Editing a minibinder against a DUF4252 domain-containing protein

The target was a DUF4252 domain-containing protein from Flavobacteriia.

Target sequence: MKKLIVFASVLAMMSCKEEPSLQKYFVKSGEKKEFLSVDVSSSILNINETKLSESEKKALKSFEKVNILAFKKDDKNNAQYTQEVKEVKEILKDTTFQPLIKLNGVGHNASIMLVGDEKEIDELVLFGNQKDLGFTVIRVLGNDMKPEDAMEFFSILQKSNLDMEQLKPILNFVNKK

Starting binder: MSIKEKFDEAAEKLMESVDELLSAFRNGEGSDEEVVEVIKKILSYRVAAVALALLLREEERNQ

Folding the sequences together gives this model.
């Protein structure tokens, strides 16, 4: 009984004080060879702003950057994959991350969490996981993004070509052995 | 298409695109252009799915 009470108290303090943040997880994981970590700015859209409506310009300004983290699963790292997925899931259980979308299929799932509130979105986090392939965590960081800005951002994405130079680390990661 | 149907379509395409990206990473497959298109799909369908999910939540609250 006494040991159980002390153990529960320690866990509660760790949960309340300094949880590992998603940002810290991105930095730490990017140092490991099994991970790709890429930061992409809004200039990735490679679009002529003079052709945008005023609502599209506002949506573009609300898009600050994208952080992409991916774990490359192979036949040798299944234990690491399992531990990393568990760590990500524990981070995303924090009440800061508000579940918005959960998609499930056979052996794969994706979820989207919202940071902020539905009227002003600070961050959108995608967690995509396929047990045979690996997982990805993709953060879209906003600057006071409203839901209507998100719809206009979708329109801008459909019109644009992405800057391949900013994506070069991803392209090189695909070609690595 | 209804908002729900648009959401279901965006969500399905998002899941397919995530699987495509993860497959490219694991198998080392895909031209540069193909990988760039997959990333564009993920960003696009993600944003669309979020906006549609919020609209669906608003409809449910007004019922």
């Amino acid at each position: 009984m006494k040991k159980l009470i002390v153990f529960a108290s320690v866990l509660a303090m760790m949960s309340c004080k300094e949880e590992p943040s998603l940002q810290k997880y991105f930095v730490k994981s990017g140092e490991k060879k099994e991970f790709l970590s890429v930061d992409v700015s809004s200039s990735i859209l490679n679009i002529n702003e003079t052709k945008l409506s005023e609502s599209e310009k506002k949506a573009l300004k609300s898009f600050e950057k994208v952080n992409i983290l991916a774990f490359k699963k192979d036949d040798k790292n299944n234990a690491q994959y399992t531990q990393e997925v568990k760590e990500v899931k524990e981070i995303l259980k924090d009440t800061t991350f508000q579940p918005l979308i959960k998609l499930n299929g056979v052996g794969h799932n994706a979820s989207i969490m919202l940071v902020g509130d539905e009227k002003e979105i600070d961050e959108l986090v995608l967690f995509g996981n396929q047990k045979d392939l690996g997982f990805t965590v993709i953060r879209v960081l906003g600057n006071d993004m409203k839901p209507e800005d998100a719809m206009e951002f979708f329109s801008i994405l459909q019109k644009s070509n992405l800057d391949m130079e900013q994506l070069k680390p991803i392209l090189n990661f695909v070609n690595k052995k | 298409m209804s908002i729900k149907e648009k959401f279901d379509e965006a969500a399905e395409k998002l899941m397919e695109s995530v699987d495509e990206l993860l497959s490219a990473f694991r198998n080392g497959e895909g031209s540069d252009e193909e990988v760039v298109e997959v990333i564009k799909k993920i960003l696009s369908y993600r944003v669309a799915a979020v906006a549609l999910a919020l609209l669906l939540r608003e409809e449910e609250r007004n019922q």

All structures and binding effects described here were computed predictions, not laboratory measurements.

Step 1. Leu54Glu appeared detrimental to predicted binding. In the binder's second helix, Leu54 had rested against the target's Leu100, Glu118 and Pro147. Glutamate kept no steady contact, and the pose shifted, rearranging the first helix's contacts around the target's Ile101 and Leu103. Losing a hydrophobic side chain while adding a negative charge near Glu118 probably explained the drop. The starting binder remained the working design.

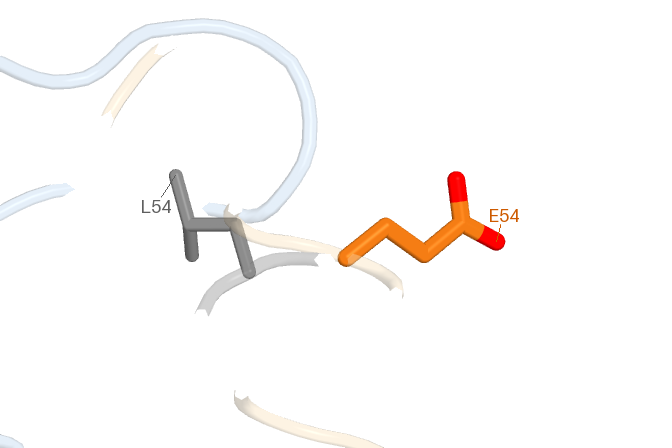
Leu54Glu, with the old binder laid onto the new pose, the old side chain gray and the new one orange; target residues, blue in the close-ups, are too distant to be drawn here. Here and below, any dashes link polar atoms that lie close in one sampled model; some don't hold up in repeat predictions, and the text doesn't count them.

Step 2. The Val47Met variant was predicted to associate more readily than the working design. Valine, in the second helix, had touched the target's Ala150, Phe153 and Phe154. Methionine gave up Phe154 but reached Leu124 and Met145, suggesting that a longer, flexible side chain filled this hydrophobic pocket better. The binder's Leu52 also picked up the target's Met151, while its Arg46 lost touch with Leu124. Val47Met was carried forward.

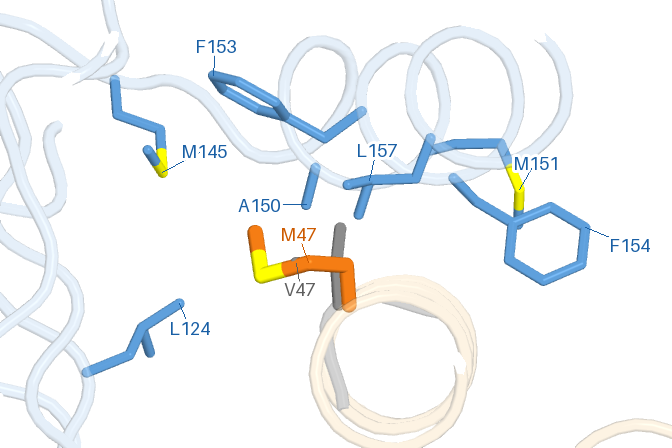
Val47Met among the target's Leu124, Met145, Ala150, Phe153 and Phe154.

Step 3. Under Leu22Trp, predicted binding was far worse. Leu22, in the first helix, had lain along the target's Leu133, Gly134, Phe135 and Thr136. Tryptophan traded the last two for His108 and Gln130, and the binder's Val18, Ala24 and Phe25 also lost contacts. The large ring probably could not sit where leucine did and disturbed its neighbors. Leucine stayed.

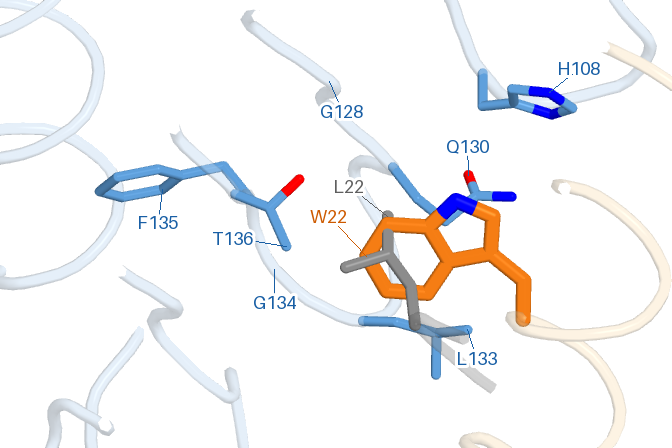
Leu22Trp with the target's His108, Gln130 and the stretch from Leu133 to Thr136.

Step 4. According to the model, Arg57Tyr sharply decreased binding, and no reliable pose emerged. Toward the end of the second helix, Arg57 had hydrogen-bonded to the backbone of the target's Pro99, leaned on Leu100 and formed a salt bridge with Glu118. Tyrosine lacks both the positive charge and the flexible reach, so it presumably could not cover those roles. The edit was dropped.

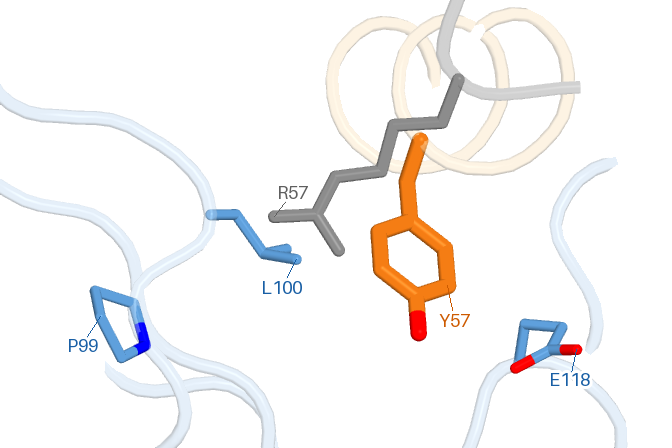
Arg57Tyr near the target's Pro99, Leu100 and Glu118.

Step 5. Ala51Met versus the working design gave the predicted advantage to the working design. Ala51 had sat against the target's Ala150 and Met151. Methionine retained Met151 and exchanged Ala150 for Pro147, while the binder's Leu52 lost its own contact with Met151. The second helix probably lay too close to the target here to benefit from extra bulk, even one turn from where methionine had helped. Alanine was kept.

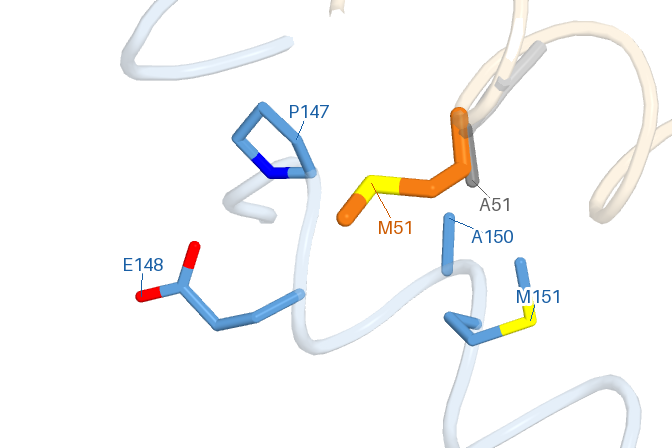
Ala51Met beside the target's Pro147, Glu148, Ala150 and Met151.

Step 6. Basically, Arg61Lys pushed predicted binding nowhere. Arg61, near the binder's C-terminus, had formed a salt bridge with the target's Glu118, which lysine only grazed. Elsewhere, the binder's Asn27 gained a backbone hydrogen bond to the target's Lys177, and its Leu54 slipped off Leu100. This outer salt bridge seemed dispensable, at least with the positive charge preserved. The working design kept arginine.

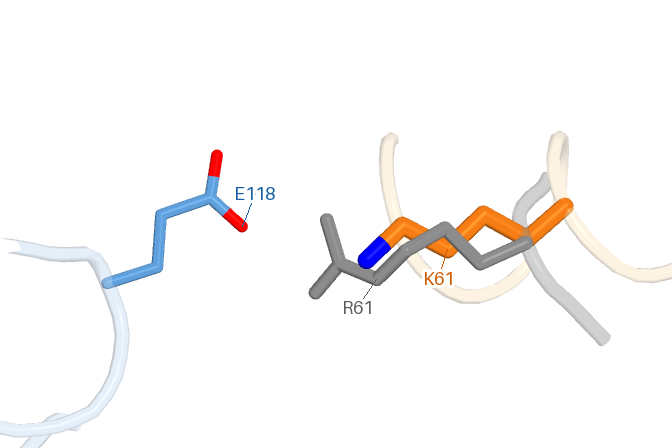
Arg61Lys and the target's Glu118.

Step 7. Leu43Ile appeared to harm modelled binding. From the middle of the second helix, leucine had reached both Val66 on a target strand and Leu157 on a target helix. Isoleucine held only Leu157. The two side chains have the same size, but isoleucine branches closer to the backbone, which likely made it a poorer shape for spanning that gap. The edit was not kept.

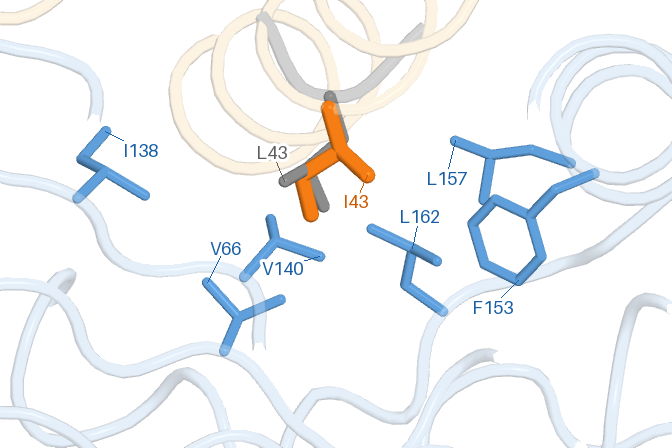
Leu43Ile surrounded by the target's Val66, Ile138, Val140, Phe153, Leu157 and Leu162.

Step 8. The Leu43Lys variant was predicted to associate far less readily than the working design. The model could not place it with confidence, so there were no new contacts to compare. Putting a charge where leucine had met the target's Val66 and Leu157 would probably be costly. Together with step 7, this suggested that the site needed both hydrophobicity and the right shape. Leu43 remained.

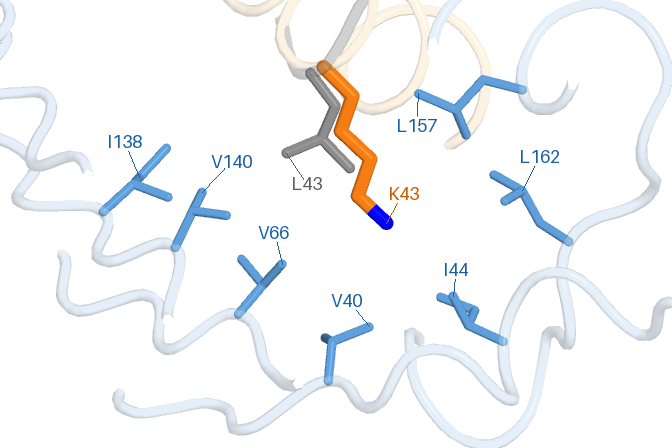
Leu43Lys amid the target's Val40, Ile44, Val66, Ile138, Val140, Leu157 and Leu162.

Step 9. With Phe25Met, predicted binding was essentially unaffected. Phe25, late in the first helix, had touched the target's Leu36, Ala70, Ile170, Phe173 and Val174. Methionine let go of Ile170 and Val174 and added Lys72. The binder's Asp32 gained a hydrogen bond to the target's Asn175, while its Leu22, Ala24 and Leu43 shed some packing. A sizable hydrophobic side chain apparently sufficed without a ring, but with no clear gain, phenylalanine stayed.

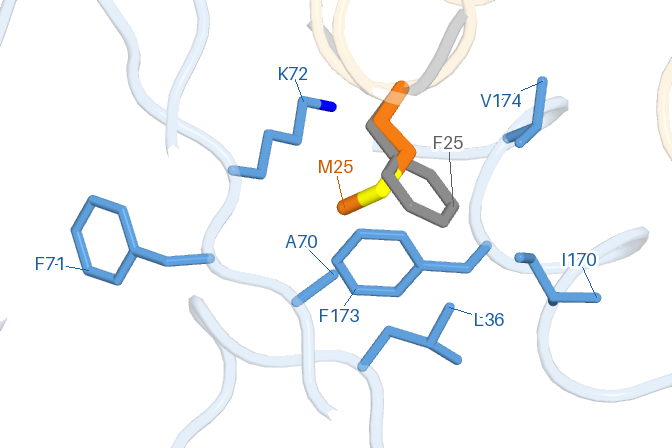
Phe25Met with the target's Leu36, Ala70, Lys72, Ile170, Phe173 and Val174.

Step 10. In the structural model, Asp32Glu decreased binding. Asp32, at the start of the second helix, had touched the target's Leu171, and glutamate reached Met164 as well. However, the binder's Val36 lost the target's Leu171, and its Arg26 lost Asp74. The added reach still presented a carboxylate to hydrophobic residues, which may have been why it brought no benefit. The edit was discarded.

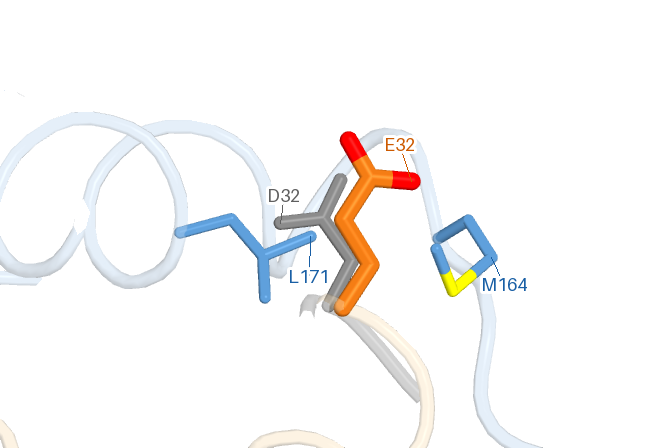
Asp32Glu next to the target's Met164 and Leu171.

Step 11. Val18Ile against the working design was a predicted tie. Valine, in the first helix, had rested on the target's Gly128. Isoleucine kept that contact and added Leu126, and the binder's Asp32 gained a hydrogen bond to the target's Asn175. There seemed to be room for another carbon, but the new contacts did not translate into an advantage. Valine was retained.

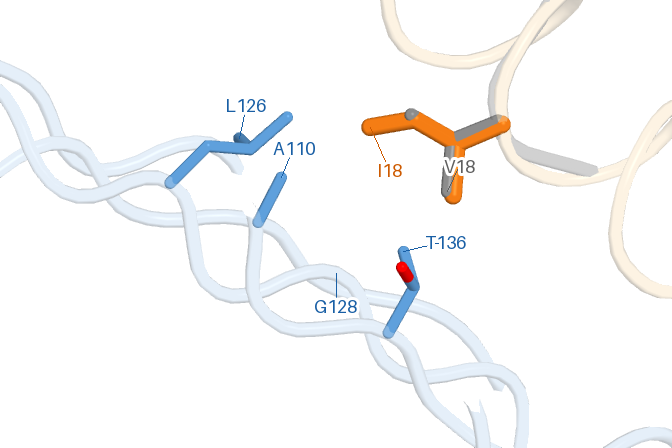
Val18Ile facing the target's Ala110, Leu126, Gly128 and Thr136.

Step 12. Basically, Leu22Gln pushed predicted binding steeply downward. Glutamine kept leucine's contacts with the target's Leu133, Gly134 and Phe135, lost Thr136, and hydrogen-bonded to the backbone of Gly128 and Gln130. The binder's Leu52 also lost the target's Met151. An amide must give up water to enter an interface, and the new bonds probably did not make up for that or for leucine's close nonpolar fit. The working design was unchanged.

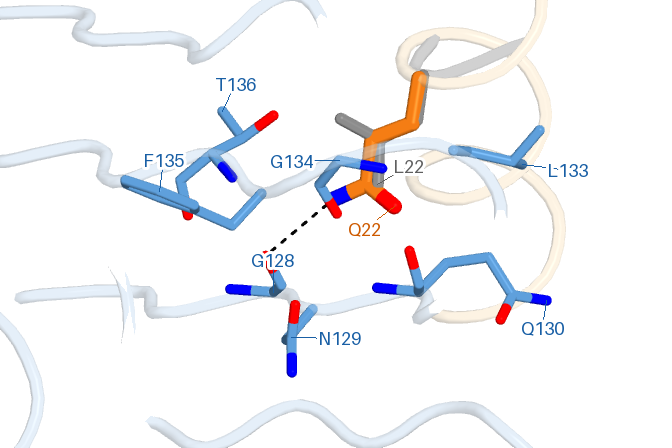
Leu22Gln with the target's Gly128, Gln130, Leu133, Gly134, Phe135 and Thr136.

Step 13. Ala11Tyr appeared highly detrimental to computed binding. Ala11, in the first helix, had touched the target's Leu103. Tyrosine added Ile101 and a hydrogen bond to the Lys102 backbone, and a few other contacts formed along the helix. But the binder's Met15 lost the target's His108 and Asn109, and its Val18 lost Gly128. The ring probably wedged the helix out of its close seat against the target's strands. Alanine stayed.

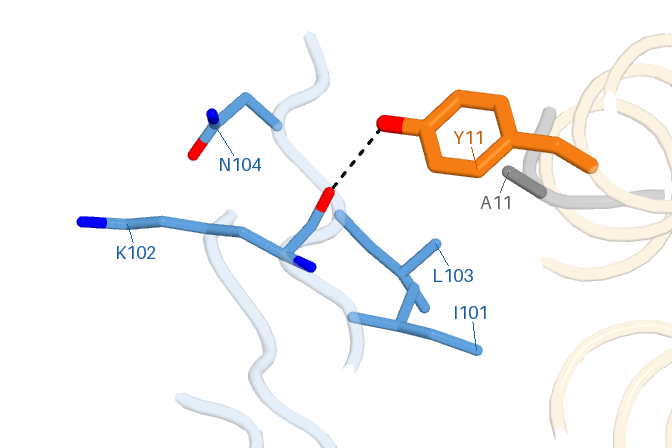
Ala11Tyr alongside the target's Ile101, Lys102, Leu103 and Asn104.

Step 14. The Leu14Ala variant was predicted to bind much less readily than the working design, with no trustworthy pose. Leu14, in the first helix, had packed against the target's Leu126, a modest-looking contact for so large an effect. Trimming it may have left a cavity at the interface or loosened the packing between the binder's own helices, and the contacts could not distinguish these possibilities. Leucine was kept.

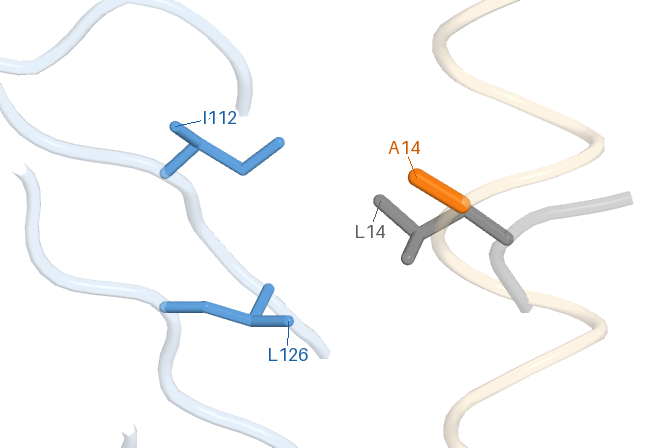
Leu14Ala near the target's Ile112 and Leu126.

Step 15. Under Leu54Asp, modelled binding was much worse, and the complex had no dependable arrangement. Like glutamate in step 1, aspartate put a negative charge where leucine had met the target's Leu100, Glu118 and Pro147. It is also shorter and less suited to a helix, which might explain the heavier penalty. The edit was set aside.

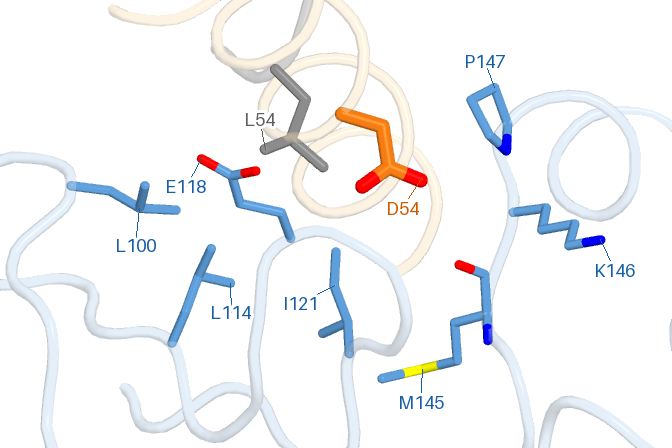
Leu54Asp with the target's Leu100, Leu114, Glu118, Ile121 and Pro147.

Step 16. According to the model, Asp32Phe increased binding. Where aspartate had touched only the target's Leu171, phenylalanine spread across Met164, Leu167, Lys168, Ile170 and Leu171. The binder's Glu33 picked up Met164 and its Val35 moved from Leu171 to Ile170, although its Ala24 and Phe25 lost Val174 and Ile170, respectively. Since glutamate had hurt here, the gain likely came from covering this mostly hydrophobic target helix with a nonpolar ring, rather than from length alone. Asp32Phe joined Val47Met in the working design.

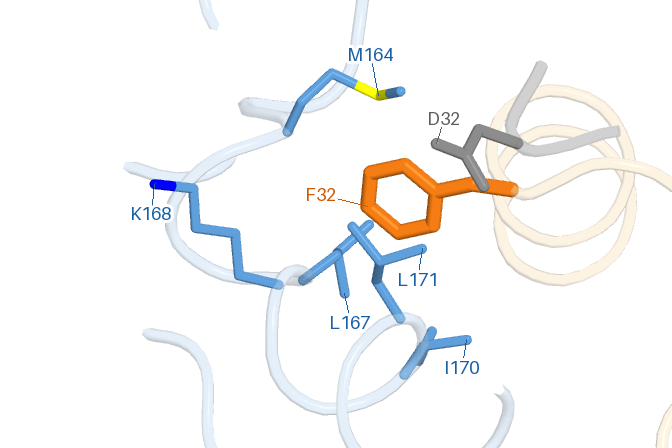
Asp32Phe against the target's Met164, Leu167, Lys168, Ile170 and Leu171.

Step 17. Between Ser23Tyr and the working design, predicted binding came out level. Serine, in the first helix, had only brushed the target's Leu133, whereas tyrosine packed against it. The binder's Gly28 and Gly30 also formed backbone hydrogen bonds with the target's Lys176 and Asn175. Position 23 probably lay at the rim of the interface, where bulk was tolerated but earned little. Serine remained.

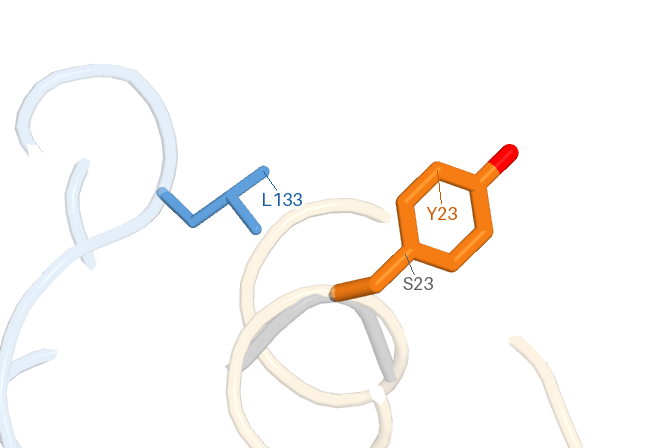
Ser23Tyr and the target's Leu133.

Step 18. Basically, Leu54Phe drove predicted binding a long way down, leaving no convincing pose. Phenylalanine is hydrophobic, so charge could not be the whole story at this position. Its rigid ring was probably too bulky for the space leucine occupied among the target's Leu100, Glu118 and Pro147. Taken with the acidic variants, this pointed to a site selective for both size and nonpolar character. Leu54 stayed.

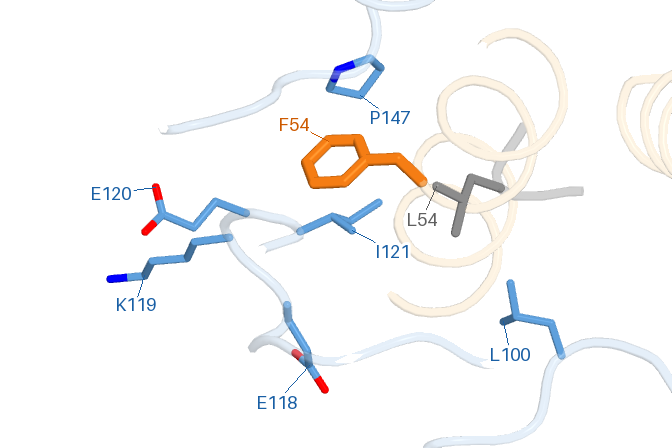
Leu54Phe near the target's Leu100, Glu118, Ile121 and Pro147.

Step 19. Leu22Ile appeared severely detrimental to predicted binding. Isoleucine preserved leucine's contacts with the target's Leu133 through Thr136 and added Asn129 and Gln130, so the local contacts did not explain the drop. Farther away, some packing was gained, but the binder's Arg26 lost the target's Asp74, and its Ser44 lost a hydrogen bond to Gln158. With tryptophan and glutamine also faring badly, leucine's particular shape seemed to matter for seating the binder. The edit was not adopted.

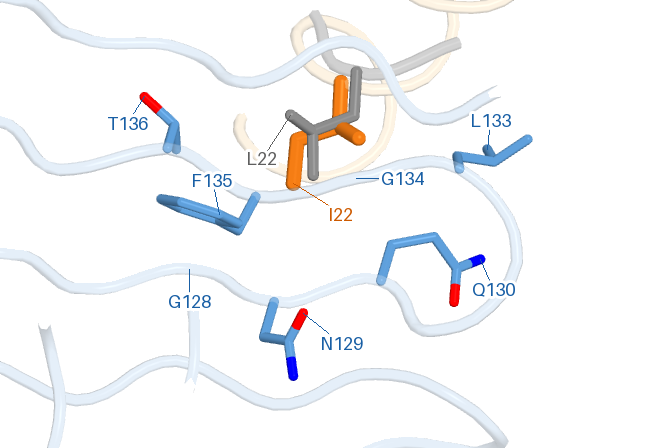
Leu22Ile beside the target's Asn129, Gln130 and Leu133 through Thr136.

The best design overall was Asp32Phe/Val47Met, which had a confidently modelled interface and was predicted to bind far better than the starting binder.

Final binder: MSIKEKFDEAAEKLMESVDELLSAFRNGEGSFEEVVEVIKKILSYRMAAVALALLLREEERNQ

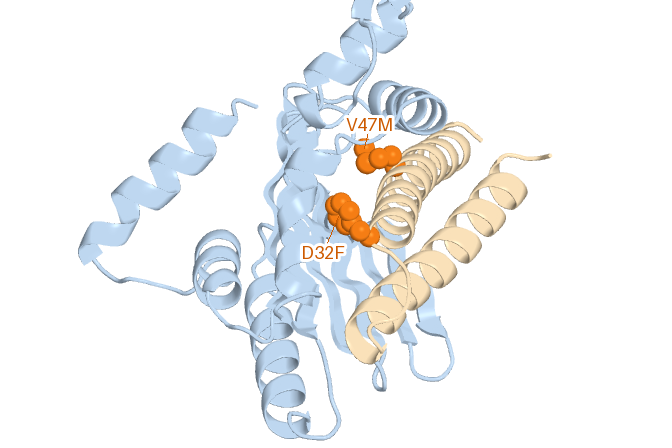
The whole final complex, with the target pale blue, the binder pale orange and the changed side chains, Phe32 and Met47, as orange spheres.

For this target, the predictions favored a broad, closely fitted hydrophobic face made from both binder helices. The gains came from phenylalanine at binder position 32, covering the target from Met164 to Leu171, and methionine at 47, reaching toward the target's Leu124 and Met145. Leucine was preferred at binder positions 14, 22, 43 and 54, against the target's Leu126, the Leu133 to Thr136 stretch, Val66 and the Leu100/Pro147 patch, respectively. Positions 11 and 51 did better with alanine than with the larger residues tried.

Among the polar contacts, the predictions favored keeping the binder's Arg57, paired with the target's Glu118 and the Pro99 backbone. The binder's Asp19, Arg26, Lys40, Ser44 and Arg46 also made hydrogen bonds in the final model, but they were never edited, so their importance remained untested. There was more latitude at binder positions 18, 23, 25 and 61, where isoleucine, tyrosine, methionine and lysine, respectively, made little predicted difference.

The changes to avoid, by these predictions, were charged or polar replacements for the interface leucines, large rings at 11, 22, 54 or 57, trimming Leu14, and even isoleucine at 22 or 43. Extra contacts alone were a poor guide: the favored edits put nonpolar side chains on hydrophobic target surface that apparently had room for them.